Side-chain replacements in a nanobody against phosphoenolpyruvate guanylyltransferase

The target is phosphoenolpyruvate guanylyltransferase, a bacterial enzyme. Its site is a largely hydrophobic helical face, bordered by a strand and a loop.

Target sequence: MTLWAIVPVKPLQRGKSRLSSILSVTERTTLNQSMLINTLKTLKSVNEIDTVLVVSRDPAALAVARDFDAKTVLEDGNPELNTALRRAAMVAIAYYANQILVMPADLPLVKVEHIKSILALSGKAPELIIAPDRRKDGTNALYINPADLIDFYYGPGSFKKHLKAAEIKGAAIQIVENEALGLDLDLPEDLQLLTEIESSVKTGITA

Starting nanobody: DVQLVESGGGLVQPGGSLRLSCAASESLSNLYIVAWYRQGPGEQRELVAVIDIEGFTFYADSVKGRFTISRDNAKNMVYLLMSNLRPEDTAVYYCNRRINAPWGQGTQVTVSS

Structure prediction before any mutation:
């Protein structure tokens, strides 16, 4: 049984535009790089994950991934997120991945235990395990078994779209809700919360 | 069930070119991916190239820039055009369509000076 984690990464200079009122471009770039590094460290510490694959059009993000022995896929052009994920999944499947975990790089509270809590729910294919965002509108973490179970529908309303896609495939569905898997860093108040929690993001908040 | 049959192998000199063919027994439009793999003597089978249903391609580092995968849905064919061949490209080449599909007989490519 071979599990691949897929991490889609926007160009490090371009993310977190809603934080521009309180962080400079340089500070946002540092934050994005720090969160990518923390995500990679966390995933590489999960023994059940055989390979981490980072997909990005940004060579700087891919260089960071290679420092952590992750595989990389460089995107040509500027594909939207779901196209990038489809291409990354194709590579994983061609390397014989049996299951895929999609993990965003913007979940600053996620630790090994939260990822293991998703994987502990895994049973018999076909199955999907999904962690929505705090509003239960979008999708943060997504585990699929087999690796080609569904297409990806990340974006507004994706939580329900992923559930419906799994239902059509006759898959068992489990929903995981906790603070760490639900909190993606997007708005100034998210950053305030992280400052209060301390040490979740090493450089972009406290450096 | 879809059968994939490899052909086009042979003996070629270093620096030469060869085109491998993968014939599908039914429509390629039903196949999410088709990939070429190779296995050298005493080695593990390794990925060479992948093409998806929309034509997106991925190549292993060892062949990037030298090999081209393509698909012709009208003929139900997937091709691997191999250029600037090296002795280390010597292997049995296989095409396959999904994680647990059976392997075909493959086609032998020998690059010898």
């Amino acid at each position: 049984m071979t599990l691949w984690a897929i991490v889609p990464v926007k160009p490090l200079q371009r993310g977190k535009s809603r934080l521009s009122s309180i962080l400079s471009v340089t500070e946002r770039t540092t934050l994005n790089q720090s969160m990518l590094i923390n995500t990679l460290k966390t995933l590489k510490s999960v023994n059940e994950i055989d390979t981490v694959l980072v997909v990005s059009r940004d060579p700087a993000a891919l260089a960071v991934a290679r420092d952590f022995d992750a595989k990389t896929v460089l995107e040509d052009g500027n594909p939207e997120l779901n196209t990038a994920l489809r291409r990354a999944a194709m590579v994983a499947i061609a390397y014989y991945a049996n299951q895929i975990l999609v993990m965003p790089a913007d979940l600053p509270l996620v630790k090994v235990e939260h990822i293991k809590s998703i994987l502990a729910l895994s049973g018999k294919a076909p199955e999907l395990i999904i962690a929505p965002d705090r509003r239960k509108d979008g999708t943060n973490a997504l585990y699929i078994n087999p690796a080609d179970l569904i297409d990806f529908y990340y974006g507004p309303g994706s939580f329900k779209k992923h559930l419906k896609a799994a239902e059509i495939k006759g898959a068992a569905i489990q929903i995981v809700e906790n603070e760490a898997l639900g909190l993606d860093l997007d708005l100034p108040e998210d950053l305030q919360l992280l400052t209060e929690i301390e040490s979740s993001v090493k450089t972009g908040i406290t450096a | 069930d879809v059968q994939l049959v490899e052909s086009g192998g042979g003996l070629v000199q270093p620096g030469g070119s060869l085109r491998l063919s993968c014939a599908a027994s039914e429509s390629l439009s039903n196949l999410y991916i088709v990939a070429w793999y190779r296995q050298g003597p005493g080695e593990q089978r390794e990925l060479v190239a992948v093409i998806d249903i929309e034509g997106f391609t991925f190549y292993a580092d060892s062949v990037k820039g030298r090999f081209t995968i393509s698909r012709d849905n009208a003929k139900n064919m997937v091709y691997l055009l191999m250029s600037n061949l090296r002795p280390e490209d010597t292997a049995v080449y296989y095409c396959n369509r999904r994680i647990n599909a059976p392997w075909g007989q493959g086609t032998q490519v020998t690059v010898s000076s």

Numbering is sequential along each chain, with no antibody scheme applied. The target's helix presents R87, M90, V91, A94 and Y95, with V73 on the strand and Y96 in the loop. However plausible they look, all structures and binding effects here are computed predictions, not measurements. Each trial is made on, and compared with, the best design so far, called the template.

Trial 1. The replacement is F to W at position 58, in the nanobody's CDR2, where the phenyl ring lies against target V73, V91 and Y95. This is expected to reduce affinity greatly. Tryptophan reaches the same residues, so contacts alone do not explain the loss. Its larger double ring may fit poorly between strand and helix.

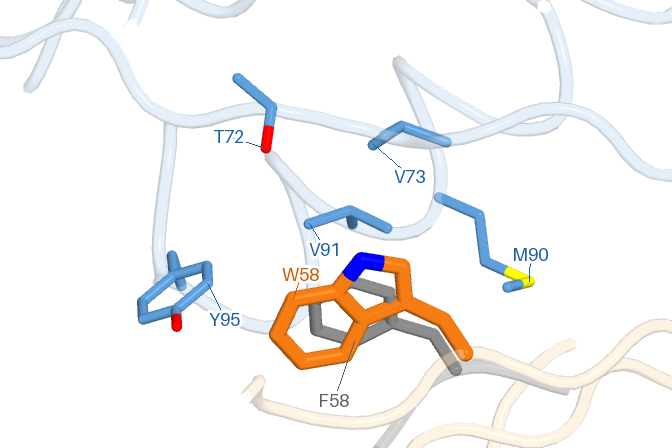
F to W at position 58 near target V73, V91 and Y95, with the old side chain gray, the new one orange and target residues blue. Only one of the repeated predictions is pictured each time, with dashes for its possible hydrogen bonds; the discussion ignores those that don't recur across predictions.

Trial 2. In CDR2, F to Y at position 56 adds a hydroxyl to a ring resting on target R87 and M90. Affinity is expected to stay about the same. Tyrosine keeps those partners, while nanobody Y32 gains a hydrogen bond to the target's R86 backbone and contact with M90 and I93. These additions bring no evident benefit, and the template keeps F56.

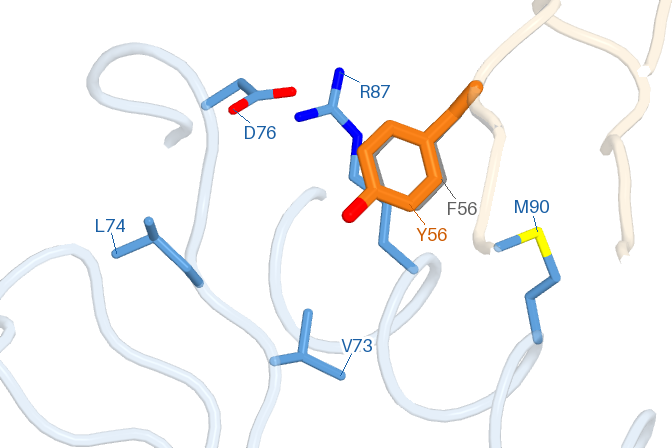
F to Y at position 56, with target V73, R87 and M90.

Trial 3. F to M at position 58 puts a flexible chain in place of the ring touching target V73, V91 and Y95. The replacement is expected to reduce affinity. Methionine meets M90 and V91 but gives up V73 and Y95, and new contacts from nanobody Y32 to target A89, I93 and D148 do not compensate. Hydrophobicity alone is probably insufficient here, and F58 stays.

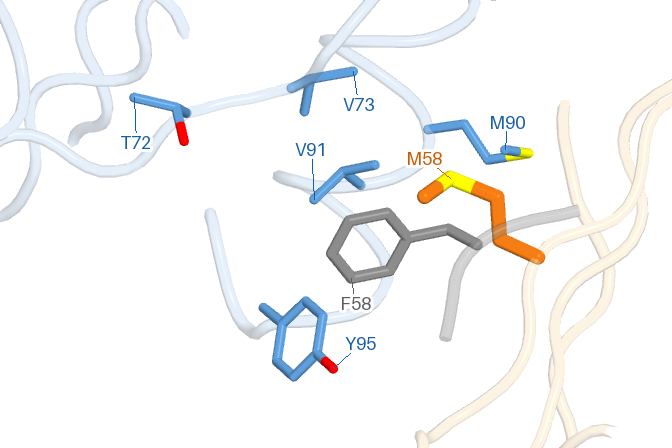
F to M at position 58, with target V73, M90, V91 and Y95.

Trial 4. Y to L at position 32 alters a CDR1 residue that only grazes target R86 and M90. Little change in affinity is expected. Leucine makes no lasting contact with the target, suggesting that the tyrosine contributes little in this pose. The template is unchanged.

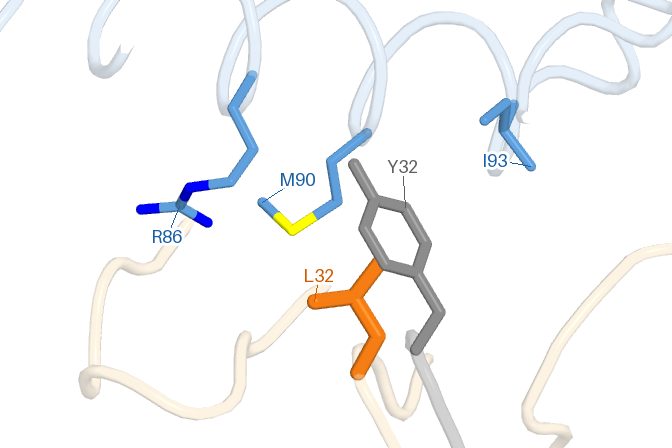
Y to L at position 32, with target R86, M90 and I93.

Trial 5. Three replacements come together: I to V at position 33 in CDR1, and R to N at position 98 and I to Y at position 99 in CDR3. Nanobody I33 rests on target M90, R98 has no persistent partner, and I99 brushes target I93, Y96, A97 and N98. The combination is expected to enhance affinity and becomes the template. V33 retains M90, the new asparagine stays clear of the target, and Y99 settles against Y96. Firmer packing there could help, but no single replacement can be given the credit.

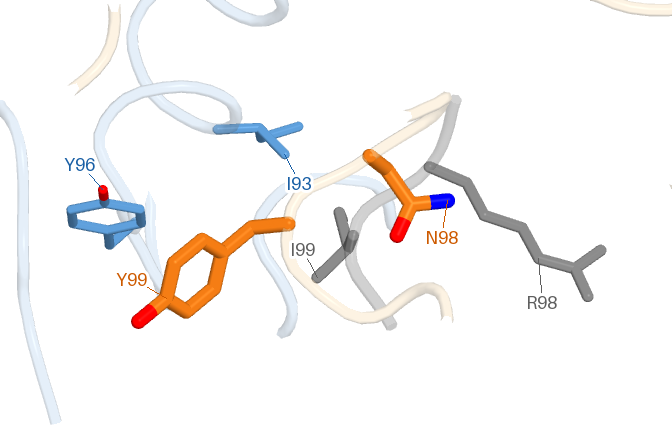
I to Y at position 99 and R to N at position 98, with target I93 and Y96 and the old nanobody laid onto the new pose.

Trial 6. Next is Y to W at position 32, where the template's tyrosine has no consistent contact with the target. Tryptophan is expected to reduce affinity, so Y32 stays. The new residue finds no partner either, leaving the result unexplained by contacts. Since the smaller leucine is tolerated, the extra bulk might disturb CDR1.

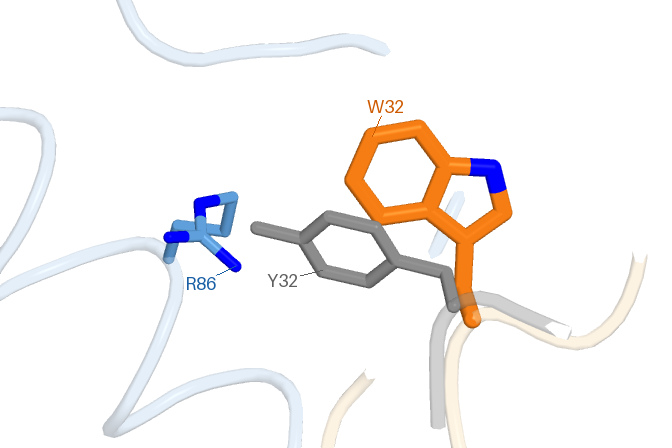
Y to W at position 32, with target R86.

Trial 7. F to Y at position 58 adds a hydroxyl to the ring lying on target V73, V91 and Y95. This is expected to enhance affinity, and Y58 joins the template. Tyrosine preserves the packing and also forms a hydrogen bond to Y95. The likely advantage is a polar interaction gained without changing the ring's shape.

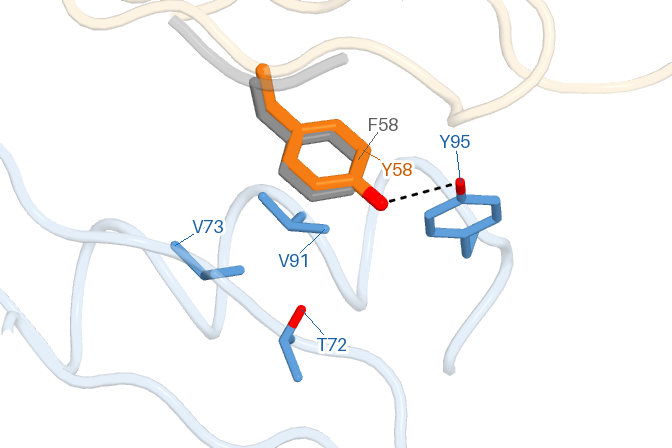
F to Y at position 58, with target V73, V91 and Y95.

Trial 8. Y to L at position 58 substitutes a branched aliphatic chain for the tyrosine that touches target V73 and V91 and hydrogen bonds to Y95. It is expected to reduce affinity sharply. The variant cannot be placed reliably on the target, so its contacts are unknown. Leucine presumably lacks the reach and flat face this spot needs.

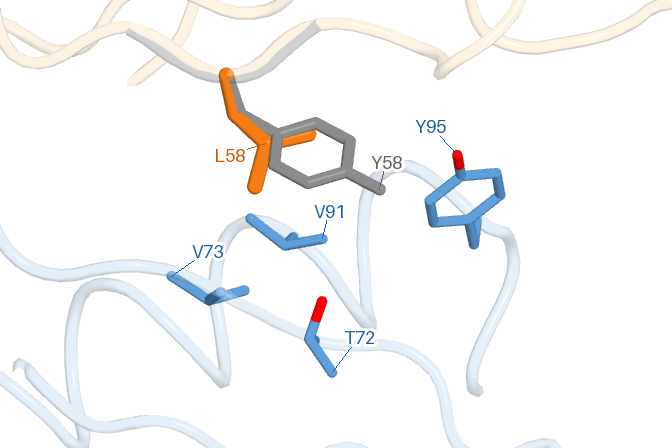
Y to L at position 58, with target V73, V91 and Y95 and the variant laid onto the template's pose.

Trial 9. This trial combines V to T at position 33, F to L at position 56 and Y to R at position 99. The old residues touch target M90, the R87 and M90 pair, and Y96, respectively. Together the replacements are expected to reduce affinity greatly, and none is kept. T33 only skims M90, L56 adds R86, and R99 keeps Y96 while hydrogen bonding to its backbone and to target N98.

Elsewhere, nanobody E54 touches R86 and T57 bonds to R87 through its backbone, but the E54 salt bridge to R87 disappears, as do hydrogen bonds from nanobody R45 to Y96 and Y58 to Y95. A polar threonine beside the hydrophobic M90 could be costly, though this trial cannot isolate the cause.

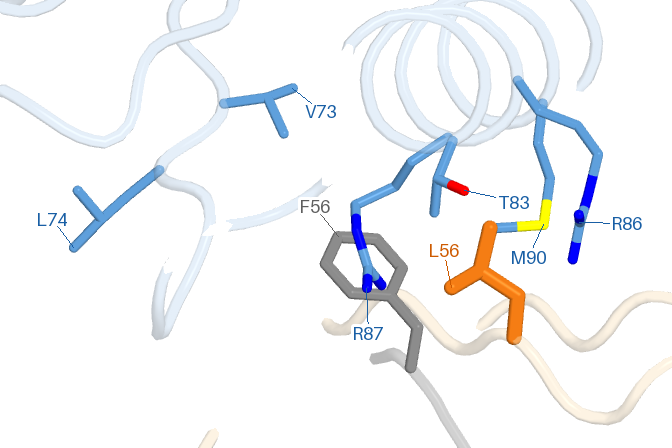
F to L at position 56, with target T83, R86, R87 and M90.

Trial 10. Y to A at position 58 removes the ring contacting target V73, V91 and Y95, along with its hydrogen bond. This is expected to reduce affinity substantially. Alanine hardly reaches V91, and the nanobody shifts. Its V50 meets target A94 and its F56 meets T83, while E54 loses the salt bridge to R87. The ring probably helps anchor the whole pose.

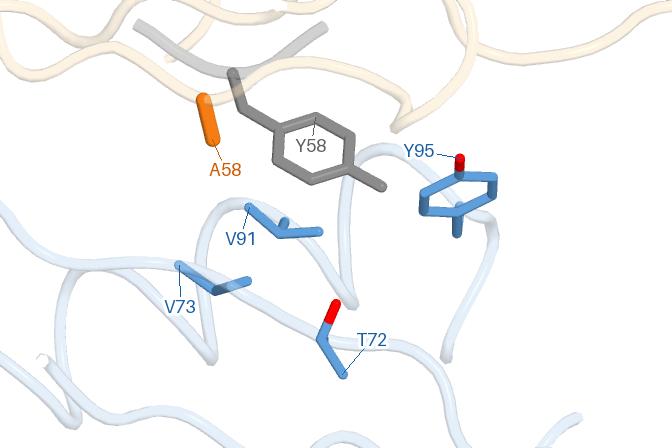
Y to A at position 58, with target V73, V91 and Y95.

Trial 11. With Y to M at position 58, methionine replaces the tyrosine that spans target V73, V91 and Y95 and bonds to the last. Here it is expected to reduce affinity by a large margin. M58 touches V73, R87 and V91 but not Y95, the pose moves, and nanobody Y37 leaves target Y96. As in trial 3, a flexible chain seems a poor substitute for a rigid ring.

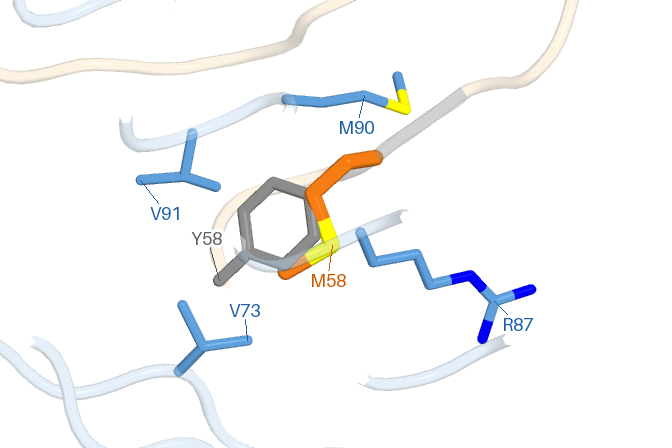
Y to M at position 58, with target V73, R87, M90 and V91 and the old nanobody laid onto the new pose.

Trial 12. F to L at position 56 is now made alone, replacing the ring on target R87 and M90. It is expected to enhance affinity and enters the template. Leucine touches R86 as well, and the pose shifts. Nanobody Y32 gains target I93 and D148 and V50 gains A94, while Y37 and R45 let go of Y96 and E54 loses a salt bridge to R86.

A compact, branched chain may nest better between M90 and the hydrocarbon stems of the arginines. The result also suggests that the loss in trial 9 involves position 33, position 99 or both.

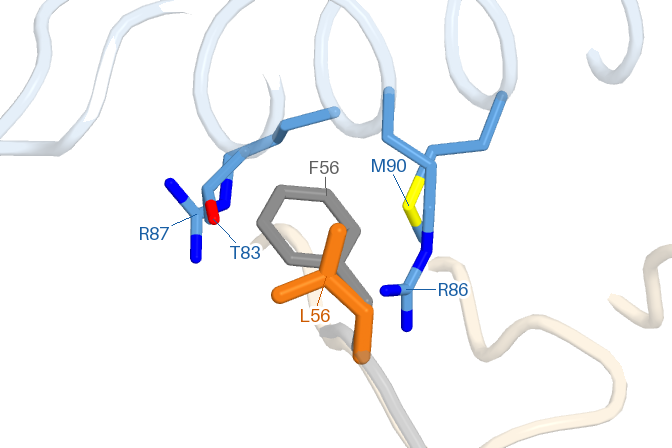
F to L at position 56, with target T83, R86, R87 and M90 and the old nanobody laid onto the new pose.

Trial 13. D to S at position 52 removes a CDR2 carboxylate that forms a salt bridge with target R86, from a residue also touching M90. Affinity is expected to be essentially unchanged, and D52 stays. Serine loses the bridge and makes only faint contact with M90. The charge pair may earn little once the cost of shedding its water is paid.

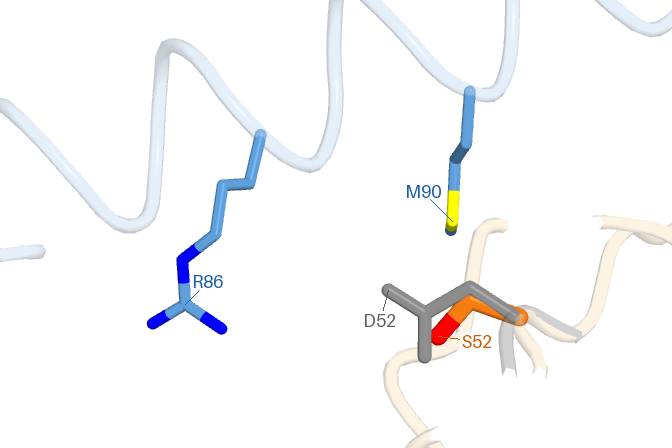
D to S at position 52, with target R86 and M90.

Trial 14. The replacement is Y to K at position 58, where the ring now lies against target V73, R87 and V91, without its earlier bond to Y95. Lysine is expected to reduce affinity severely. No dependable pose emerges for this variant. A positive charge probably suits neither the valines nor the nearby R87, and the ring is lost as well.

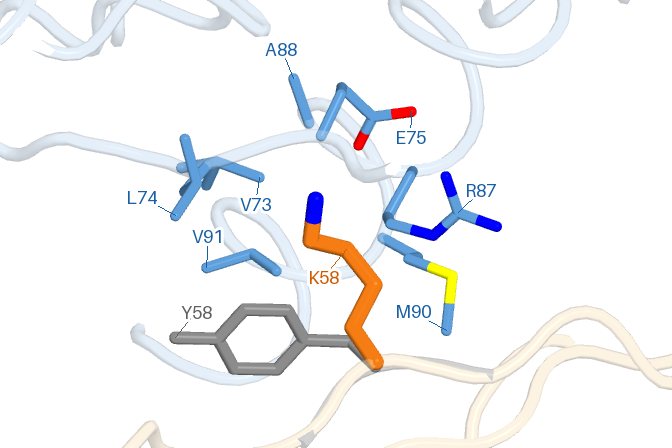
Y to K at position 58, with target V73, R87, M90 and V91 and the variant laid onto the template's pose.

Trial 15. L to A at position 56 shortens the side chain that meets target R86, R87 and M90. The smaller residue is expected to reduce affinity, so L56 remains. Alanine keeps R86 and M90 but loses R87, while nanobody E54 regains its salt bridge to R86 and N100 touches target Y96. These gains apparently fail to repay the lost hydrophobic volume.

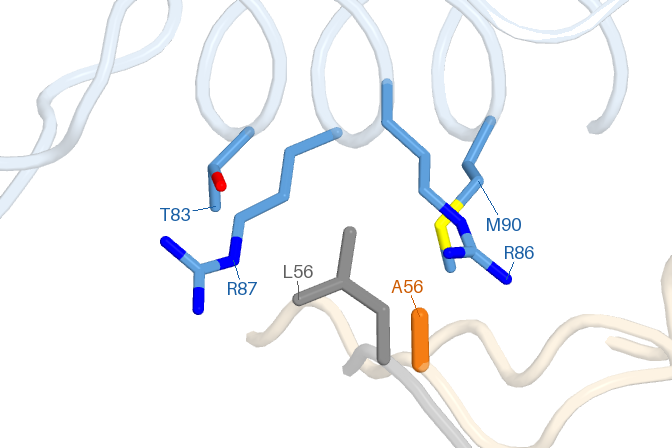
L to A at position 56, with target R86, R87 and M90.

Trial 16. Y to M at position 99 changes a residue that now leans on target Y95 and forms backbone-to-backbone hydrogen bonds with A94 and Y95. No appreciable change in affinity is expected, and Y99 is retained. Methionine preserves these interactions and adds Y96, which nanobody N100 also touches. The grip here probably depends more on the main chain than on an aromatic ring.

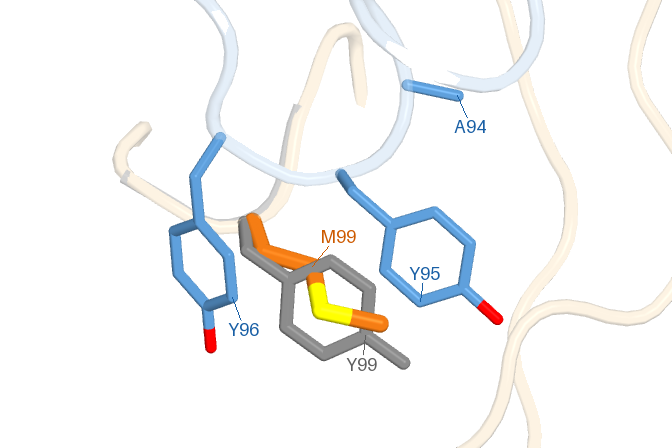
Y to M at position 99, with target A94, Y95 and Y96.

The best design overall comes from trial 12 and carries V33, L56, Y58, N98 and Y99. Its interface is modelled with confidence, and it is expected to enhance affinity greatly over the starting nanobody.

Final nanobody: DVQLVESGGGLVQPGGSLRLSCAASESLSNLYVVAWYRQGPGEQRELVAVIDIEGLTYYADSVKGRFTISRDNAKNMVYLLMSNLRPEDTAVYYCNRNYNAPWGQGTQVTVSS

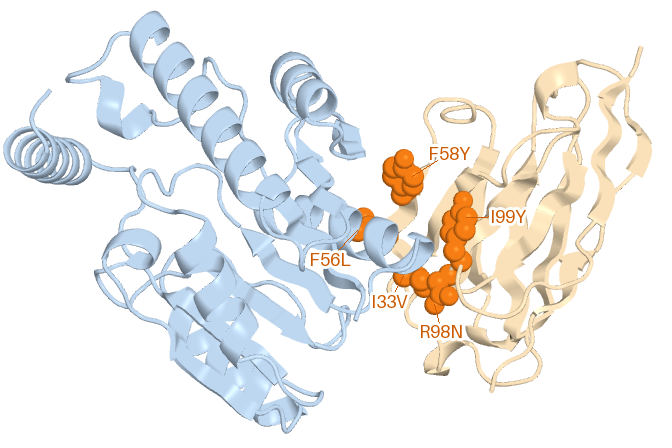
The final complex, with the target pale blue, the nanobody pale orange and side chains that differ from the start as orange spheres.

The predictions favor a binder that covers the target's hydrophobic helix with closely fitted side chains. Nanobody position 58 is the most demanding of those tried. It wants a six-membered aromatic ring against target V73 and V91, preferably tyrosine, although the hydrogen bond to Y95 does not persist in the final model. Position 56 favors leucine against target R86, R87 and M90, over both phenylalanine and alanine.

Around these, nanobody V33, L47 and V50 supply hydrophobic cover for target M90, I93, A94 and Y95, and Y37 bonds to the A94 backbone, though none of these was varied alone. Position 99 holds the end of the helix through its backbone and accepts tyrosine or methionine. The salt bridge from position 52 appears dispensable.

The predictions argue against tryptophan at position 32 or 58, aliphatic residues or lysine at 58, alanine at 56, and the combination of threonine at 33 with arginine at 99. On this surface, they favor a good hydrophobic fit over a greater number of contacts.